# Tuning a nanobody against Lactobacillus acylphosphatase

The nanobody studied here covers one face of a helix on Lactobacillus acylphosphatase, together with the loop leading into that helix and parts of neighbouring loops. All structures and outcomes below are computed, and none has been measured.

Target sequence: METREIHVYGLVQGVGFRWCTQILAKKYFLKGWVKNESDGSVNILIQGKDYVLNKFIQELPAAQSPAARIDKIEQKQLTNVAPLTRFTVKY

Starting nanobody: QLQLVESGGGLVQAGGSMRLSCAASGSVNTFAEGWHRQAPGKQRELVAAISSGAPVYDDSVKGRFTISRDNTKNTVYLQMNSLKVEDTAVYYCARAVLLGGSALEYWGQGTQVTVSS

In silico complex, binder last:
Amino acid sequence: METREIHVYGLVQGVGFRWCTQILAKKYFLKGWVKNESDGSVNILIQGKDYVLNKFIQELPAAQSPAARIDKIEQKQLTNVAPLTRFTVKY
Amino acid sequence: QLQLVESGGGLVQAGGSMRLSCAASGSVNTFAEGWHRQAPGKQRELVAAISSGAPVYDDSVKGRFTISRDNTKNTVYLQMNSLKVEDTAVYYCARAVLLGGSALEYWGQGTQVTVSS
Repeated sequence: METREIHVYGLVQGVGFRWCTQILAKKYFLKGWVKNESDGSVNILIQGKDYVLNKFIQELPAAQSPAARIDKIEQKQLTNVAPLTRFTVKY
Repeated sequence: QLQLVESGGGLVQAGGSMRLSCAASGSVNTFAEGWHRQAPGKQRELVAAISSGAPVYDDSVKGRFTISRDNTKNTVYLQMNSLKVEDTAVYYCARAVLLGGSALEYWGQGTQVTVSS
């Protein structure tokens, strides 16, 4: 079980991003959360098997509303993160 | 302006069934729709949703709840079977729509579902 933190930059707030991300995460049975950041970016944490996390990140742009535009995705592998039981939206 | 009106909630015994309806007034470019619920003292959680693919469900309701859509009535349904006391919550329908290049979320007022043992 792997944990990744994903920062997404672009036109990604106010465009349904968090909802579409939550739907995609449930499609792949991933746990984690999605949160809007004060700088206009979106931060995502996902937990699962590495190949599933790769699929999620690969599909993330196509899963969004037509109003969203992703300019950059940064990802970081995290260690010592406790297993989560749900995928939630953080405020 | 889109309005969402939930109906169909109420009191039901455990093991029973209930269907919630969410009628939308207005025609807008919808790209996601679904149902959320909030139990007392808990955060609102996604129950079921439809977007571009097959419907998705929260693990706690999978196999018991079914989301469906009637496009001719502009209405989304949540069929709830084998109800449990822990399904007791206020259920909200919601839509994510594209309007003028922006995405907006519209929410219904909520309908109470109470499951008694």

Numbering runs sequentially along each chain rather than by an antibody scheme. The target's helix exposes the hydrophobic Trp19 and Ile23, and the loop before it includes Gly14, Val15 and Gly16. The nanobody meets this surface with its framework and its three variable loops, CDR1, CDR2 and CDR3. Every mutation is in the nanobody, and each mutant is made from and compared with the current lead, the best design so far.

## 1. What does lysine in place of Ala103 do?

Result: The mutant ranks worse and is dropped. Ala103, in CDR3, rests against the target's Val15. A long, charged side chain may suit that nonpolar contact poorly, but the mutant cannot be placed reliably on the target.

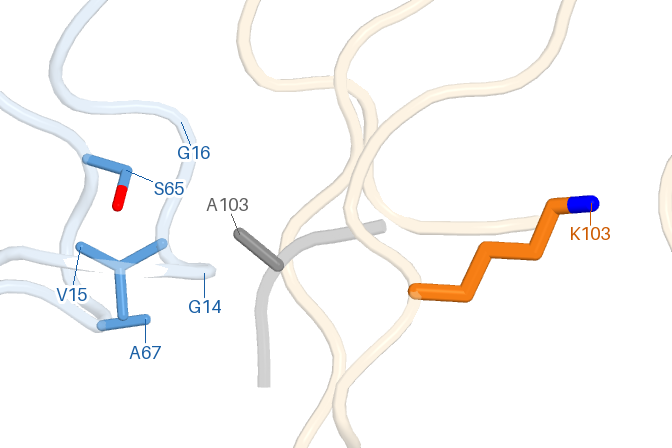
Lysine (orange) in place of Ala103 (gray), overlaid on the earlier pose, with target residues including Val15 in blue. These views use one predicted model apiece and draw its polar contacts as dashes; only those that persist from model to model count as bonds in the text.

## 2. How do serine in place of Phe31, lysine in place of Ser51 and tryptophan in place of Arg95 fare?

Result: The calculation disfavors the combination. Phe31, in CDR1, lies against the target's Gly16, Cys20 and Ser65, whereas Ser51 and Arg95 only graze the helix. Losing the aromatic ring is a plausible cause, but the mutant's position is uncertain and the three effects cannot be separated.

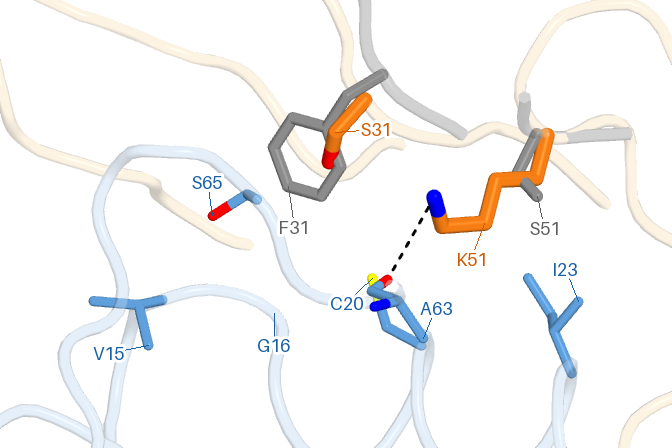
Serine in place of Phe31 and lysine in place of Ser51, with target Gly16, Cys20, Ile23 and Ser65.

## 3. What about threonine in place of Phe31, aspartate in place of Val56 and leucine in place of Ser102?

Result: This mutant is inferior by the score, so the starting design remains the current lead. The Phe31 ring is removed, and a charge arrives where Val56 meets the target's Ile23, Lys26 and Lys27. Ser102 has no lasting contact to lose. Lost nonpolar packing may be responsible, though no dependable structure shows it.

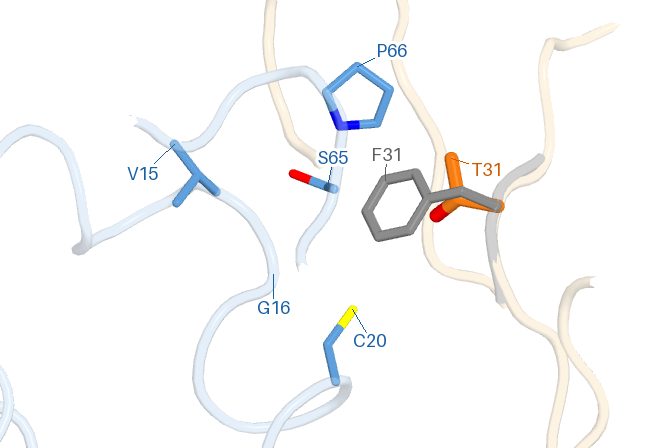
Threonine in place of Phe31, overlaid on the earlier pose, with target Gly16, Cys20 and Ser65.

## 4. What happens with tyrosine in place of Ala32?

Result: The mutation is predicted to be highly advantageous, and this mutant becomes the current lead. From CDR1, alanine scarcely reaches the target's Trp19 and Ile23, while tyrosine presses against both. Its broad ring probably covers hydrophobic surface that a methyl group cannot.

Elsewhere, the binder's Glu105 gains contact with target Gly14 and hydrogen bonds to the backbone of Val15 and Gly16. The binder's His36 leaves target Trp19, and its Asp58 and Asp59 lose salt bridges to target Lys26 and Lys31.

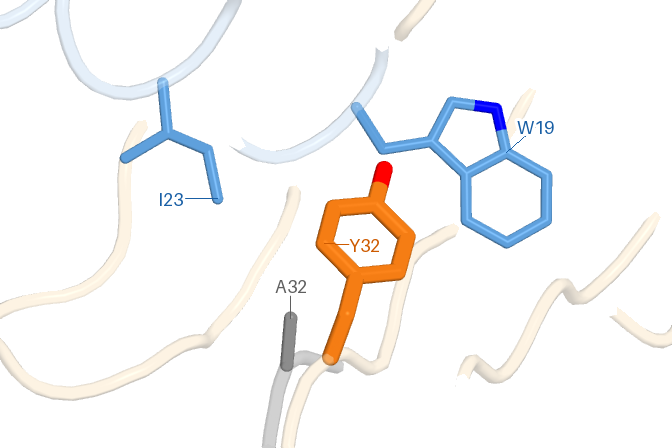
Tyrosine in place of Ala32, with target Trp19 and Ile23.

## 5. How do lysine in place of Ser51, arginine in place of Leu99 and tyrosine in place of Leu104 fare?

Result: The mutant ranks far better, and all three mutations join Tyr32 in the current lead. In CDR2, Ser51 only brushes the target's Cys20 and Ile23. Lysine, with its long hydrocarbon stem and amino tip, lies against both and hydrogen bonds to the backbone of target Ala63. The binder's Ala49 eases off target Ile23.

Position 99 still makes no lasting contact, and position 104 still only grazes target Gly14. Lys51 is thus the likeliest contributor, although this mutant does not isolate it.

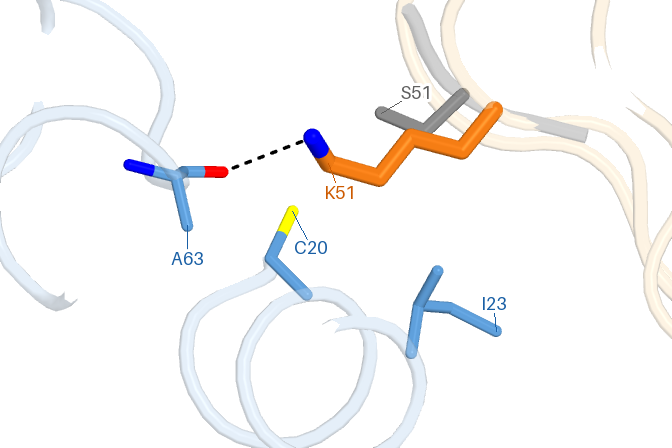
Lysine in place of Ser51, with target Cys20, Ile23 and Ala63.

## 6. What follows from glycine in place of Tyr32, aspartate in place of Lys51 and leucine in place of Tyr104?

Result: The calculation strongly disfavors this mutant. Gly32 hardly reaches the target's Trp19, the short Asp51 only skims Ile23 and loses the bond to Ala63, and Leu104 has no stable contact. The nanobody shifts, and its Glu105 loses the hydrogen bond to target Val15. Reduced coverage of the helix probably contributes.

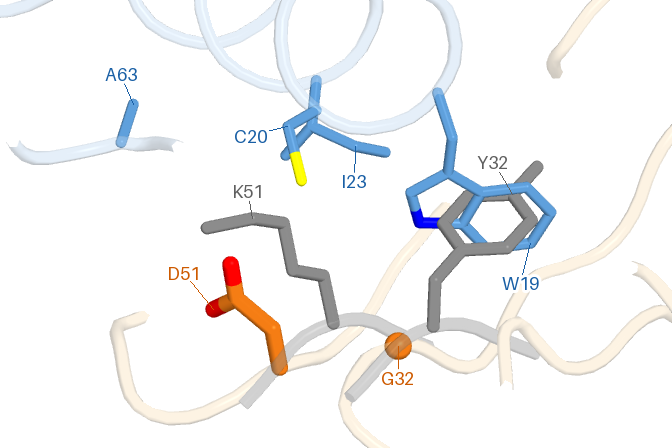
Aspartate in place of Lys51 and glycine in place of Tyr32, with target Trp19, Cys20, Ile23 and Ala63.

## 7. What about glycine in place of Tyr32, serine in place of Lys51 and threonine in place of Leu98?

Result: The mutant is far inferior by the score. Positions 32 and 51 retain only glancing contact with the helix, and Thr98 gives up leucine's contact with target Pro66. The nanobody moves, and its Glu105 loses its hydrogen bonds to the target backbone. Smaller side chains seem unable to maintain the fit.

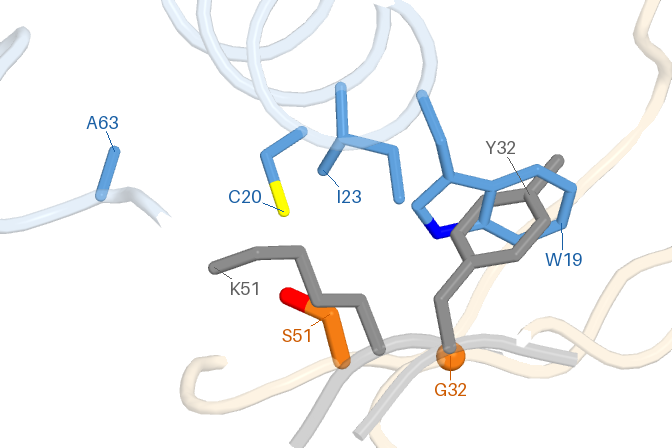
Serine in place of Lys51 and glycine in place of Tyr32, with target Trp19, Cys20, Ile23 and Ala63.

## 8. How do glycine in place of Tyr32, glycine in place of Ala96 and arginine in place of Ser102 fare?

Result: Together they are predicted to be severely damaging. Tyr32 and Ala96 both sit against the target's Trp19, which the glycines merely graze, and the binder's Ala94 also loses its hold on that ring. Arg102 only brushes target Gly14 and Ala67. Poorer packing around the tryptophan is the likely cost.

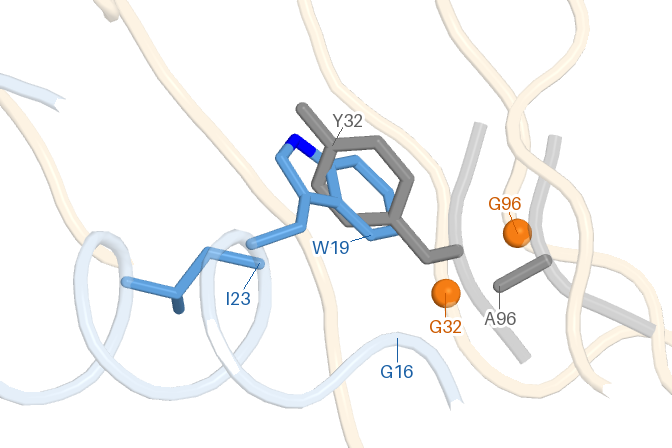
Glycine in place of both Tyr32 and Ala96, with target Gly16, Trp19 and Ile23.

## 9. What does arginine in place of Lys51 do?

Result: The mutation is predicted to be tolerated, ranking about the same, and the current lead keeps lysine. Arginine preserves the contacts with target Cys20 and Ile23 and the hydrogen bond to the Ala63 backbone. Both side chains offer a long stem ending in a positive hydrogen bond donor, which may make them interchangeable here.

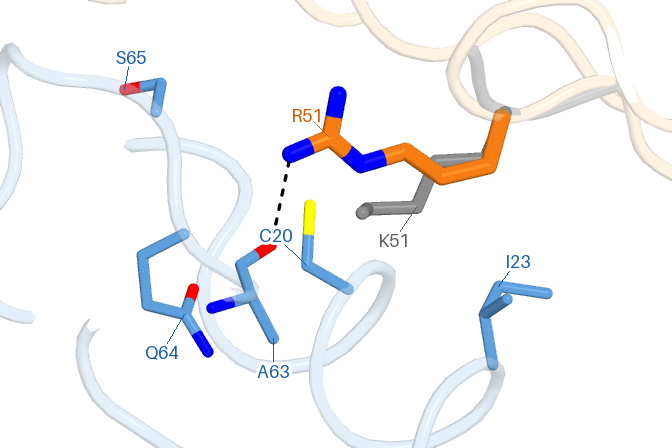
Arginine in place of Lys51, with target Cys20, Ile23 and Ala63.

## 10. What happens with serine in place of Glu105?

Result: The mutant ranks far worse. Glu105, in CDR3, nestles against the target's Gly14, Val15, Gly16 and Trp19, hydrogen bonds to the backbone of Val15 and Gly16, and forms a salt bridge with Arg18. Serine keeps only the Trp19 contact. Backbone NH groups and a nearby arginine make a natural site for a carboxylate, and serine presumably lacks both the reach and the charge.

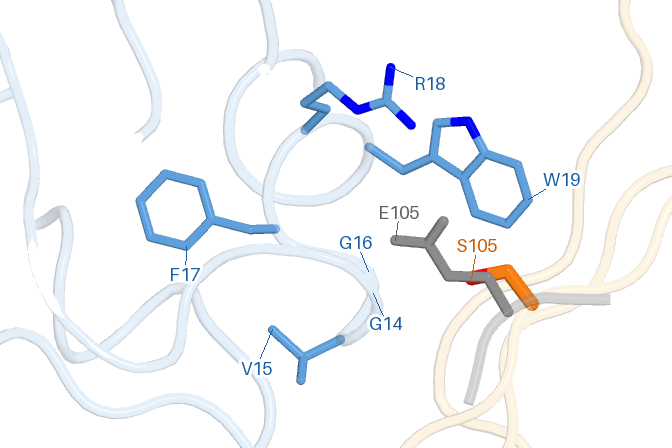
Serine in place of Glu105, with target Gly14 through Trp19.

## 11. How does lysine in place of Ala49 fare?

Result: It is heavily disfavored by the calculation. Ala49, in CDR2, lightly touches the target's Ile23. There may be too little room for a long, charged residue, but the mutant has no trustworthy placement from which to confirm this.

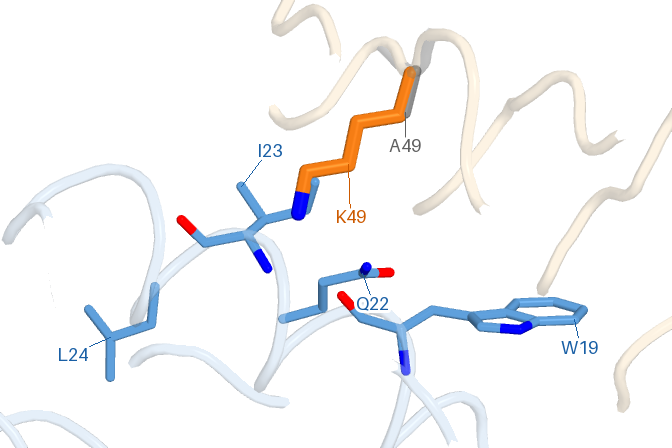
Lysine in place of Ala49, overlaid on the earlier pose, with target Trp19, Gln22 and Ile23.

## 12. What does aspartate in place of Glu105 do?

Result: The mutant is inferior by the score, so glutamate stays. Aspartate still touches target Gly14, Val15 and Trp19 and bonds to the Gly16 backbone, but the Val15 hydrogen bond and Arg18 salt bridge disappear. Since the charge is unchanged, the shorter reach is the probable cause.

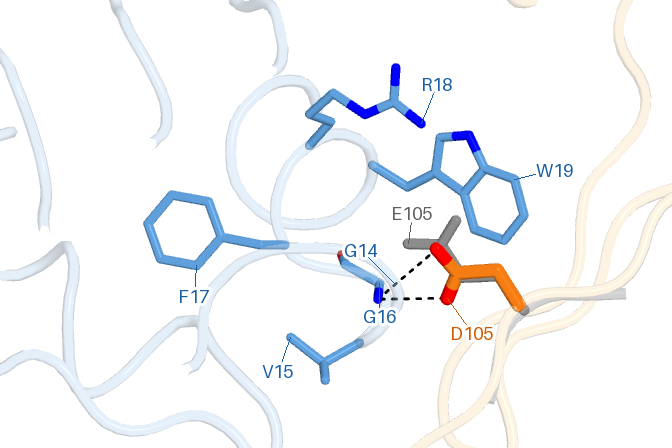
Aspartate in place of Glu105, with target Gly14 through Trp19.

## 13. What about alanine in place of Leu98?

Result: The ranking is essentially unchanged, and the current lead retains leucine. Leu98, in CDR3, leans on the target's Pro66, while alanine makes no persistent contact. That hydrophobic contact appears to contribute little.

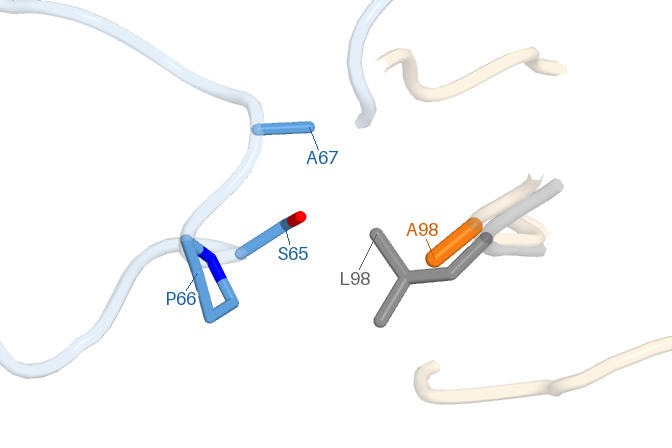
Alanine in place of Leu98, with target Ser65, Pro66 and Ala67.

## 14. What happens with alanine in place of Tyr32?

Result: This reversal is predicted to be very damaging. Close packing with target Trp19 and Ile23 dwindles to a light touch. The binder's Phe31 also leaves target Gly16, and its Glu105 loses the bond to target Val15. Earlier contacts made by the binder's His36, Ala49 and Asp58 return but evidently do not compensate. With mutant 4, this shows that Tyr32 matters in its own right.

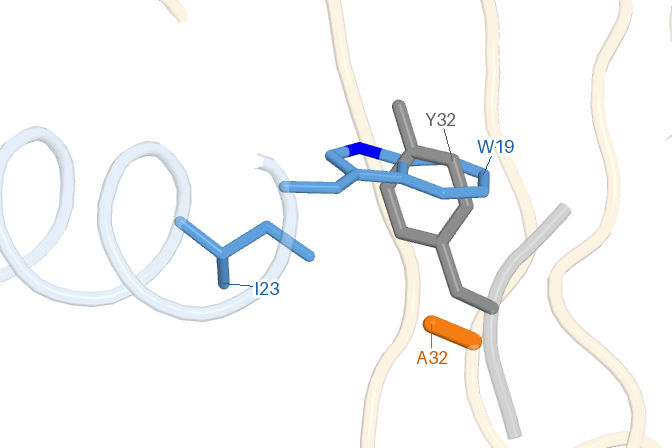
Alanine in place of Tyr32, with target Trp19 and Ile23.

## 15. How do serine in place of Asn29, glycine in place of Tyr32 and leucine in place of Tyr104 fare?

Result: The mutant ranks much worse. Position 29 has no lasting contact either way, and position 104 loses only a faint one with target Gly14. Gly32 gives up the ring's packing against target Trp19 and Ile23, the nanobody shifts, and its Lys51 slips off Ile23. The missing Tyr32 is probably the main cause.

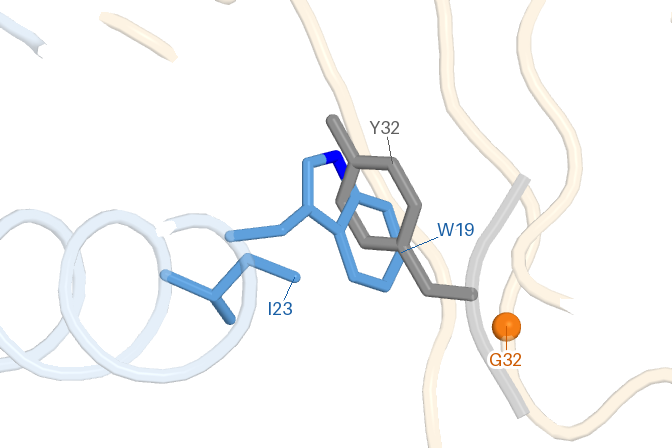
Glycine in place of Tyr32, with target Trp19 and Ile23.

## 16. What follows from glycine in place of Tyr32, glycine in place of Ala96 and phenylalanine in place of Leu98?

Result: The calculation strongly disfavors the set, and the current lead stands. Phe98 reaches the target's Ala67 as well as Pro66, but both glycines scarcely meet target Trp19. Extra contact with the loop apparently cannot replace the packing lost on the helix.

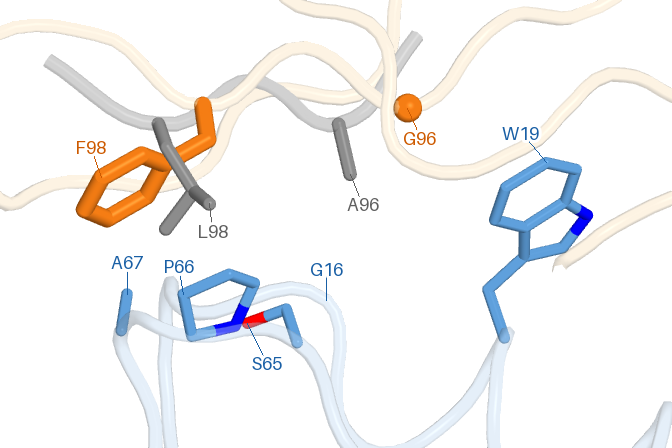
Phenylalanine in place of Leu98 and glycine in place of Ala96, with target Trp19, Pro66 and Ala67.

## What this target wants from a binder

The best design is mutant 5, carrying Tyr32, Lys51, Arg99 and Tyr104. It ranks far better than the start, and its interface is predicted with confidence.

Final nanobody: QLQLVESGGGLVQAGGSMRLSCAASGSVNTFYEGWHRQAPGKQRELVAAIKSGAPVYDDSVKGRFTISRDNTKNTVYLQMNSLKVEDTAVYYCARAVLRGGSAYEYWGQGTQVTVSS

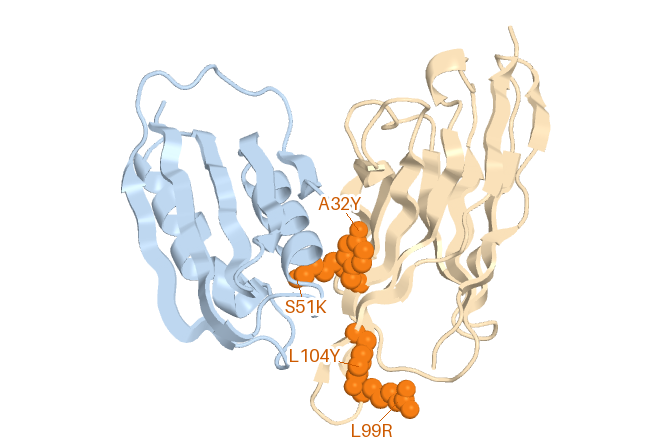
The final complex, with the target pale blue, the binder pale orange and side chains that differ from the start as orange spheres.

The predictions most clearly favor tyrosine at binder position 32, spanning target Trp19 and Ile23, and glutamate at 105, reaching the target's loop backbone and Arg18. At 51 they accept lysine or arginine, either of which reaches the target's Ala63 backbone, though the gain over serine is seen only alongside other mutations.

Around this core, the binder's Phe31 covers target Gly16, Cys20 and Ser65, its Ala94, Ala96 and Trp107 surround target Trp19, and its Glu45 and Asp58 pair with target Arg86. None of these is tested alone. Binder position 98 accepts alanine as readily as leucine.

The predictions argue against shrinking the binder's Tyr32, shortening its Glu105, or putting lysine in place of its small Ala49 or Ala103. Less certainly, they also favor keeping its Phe31 and Ala96.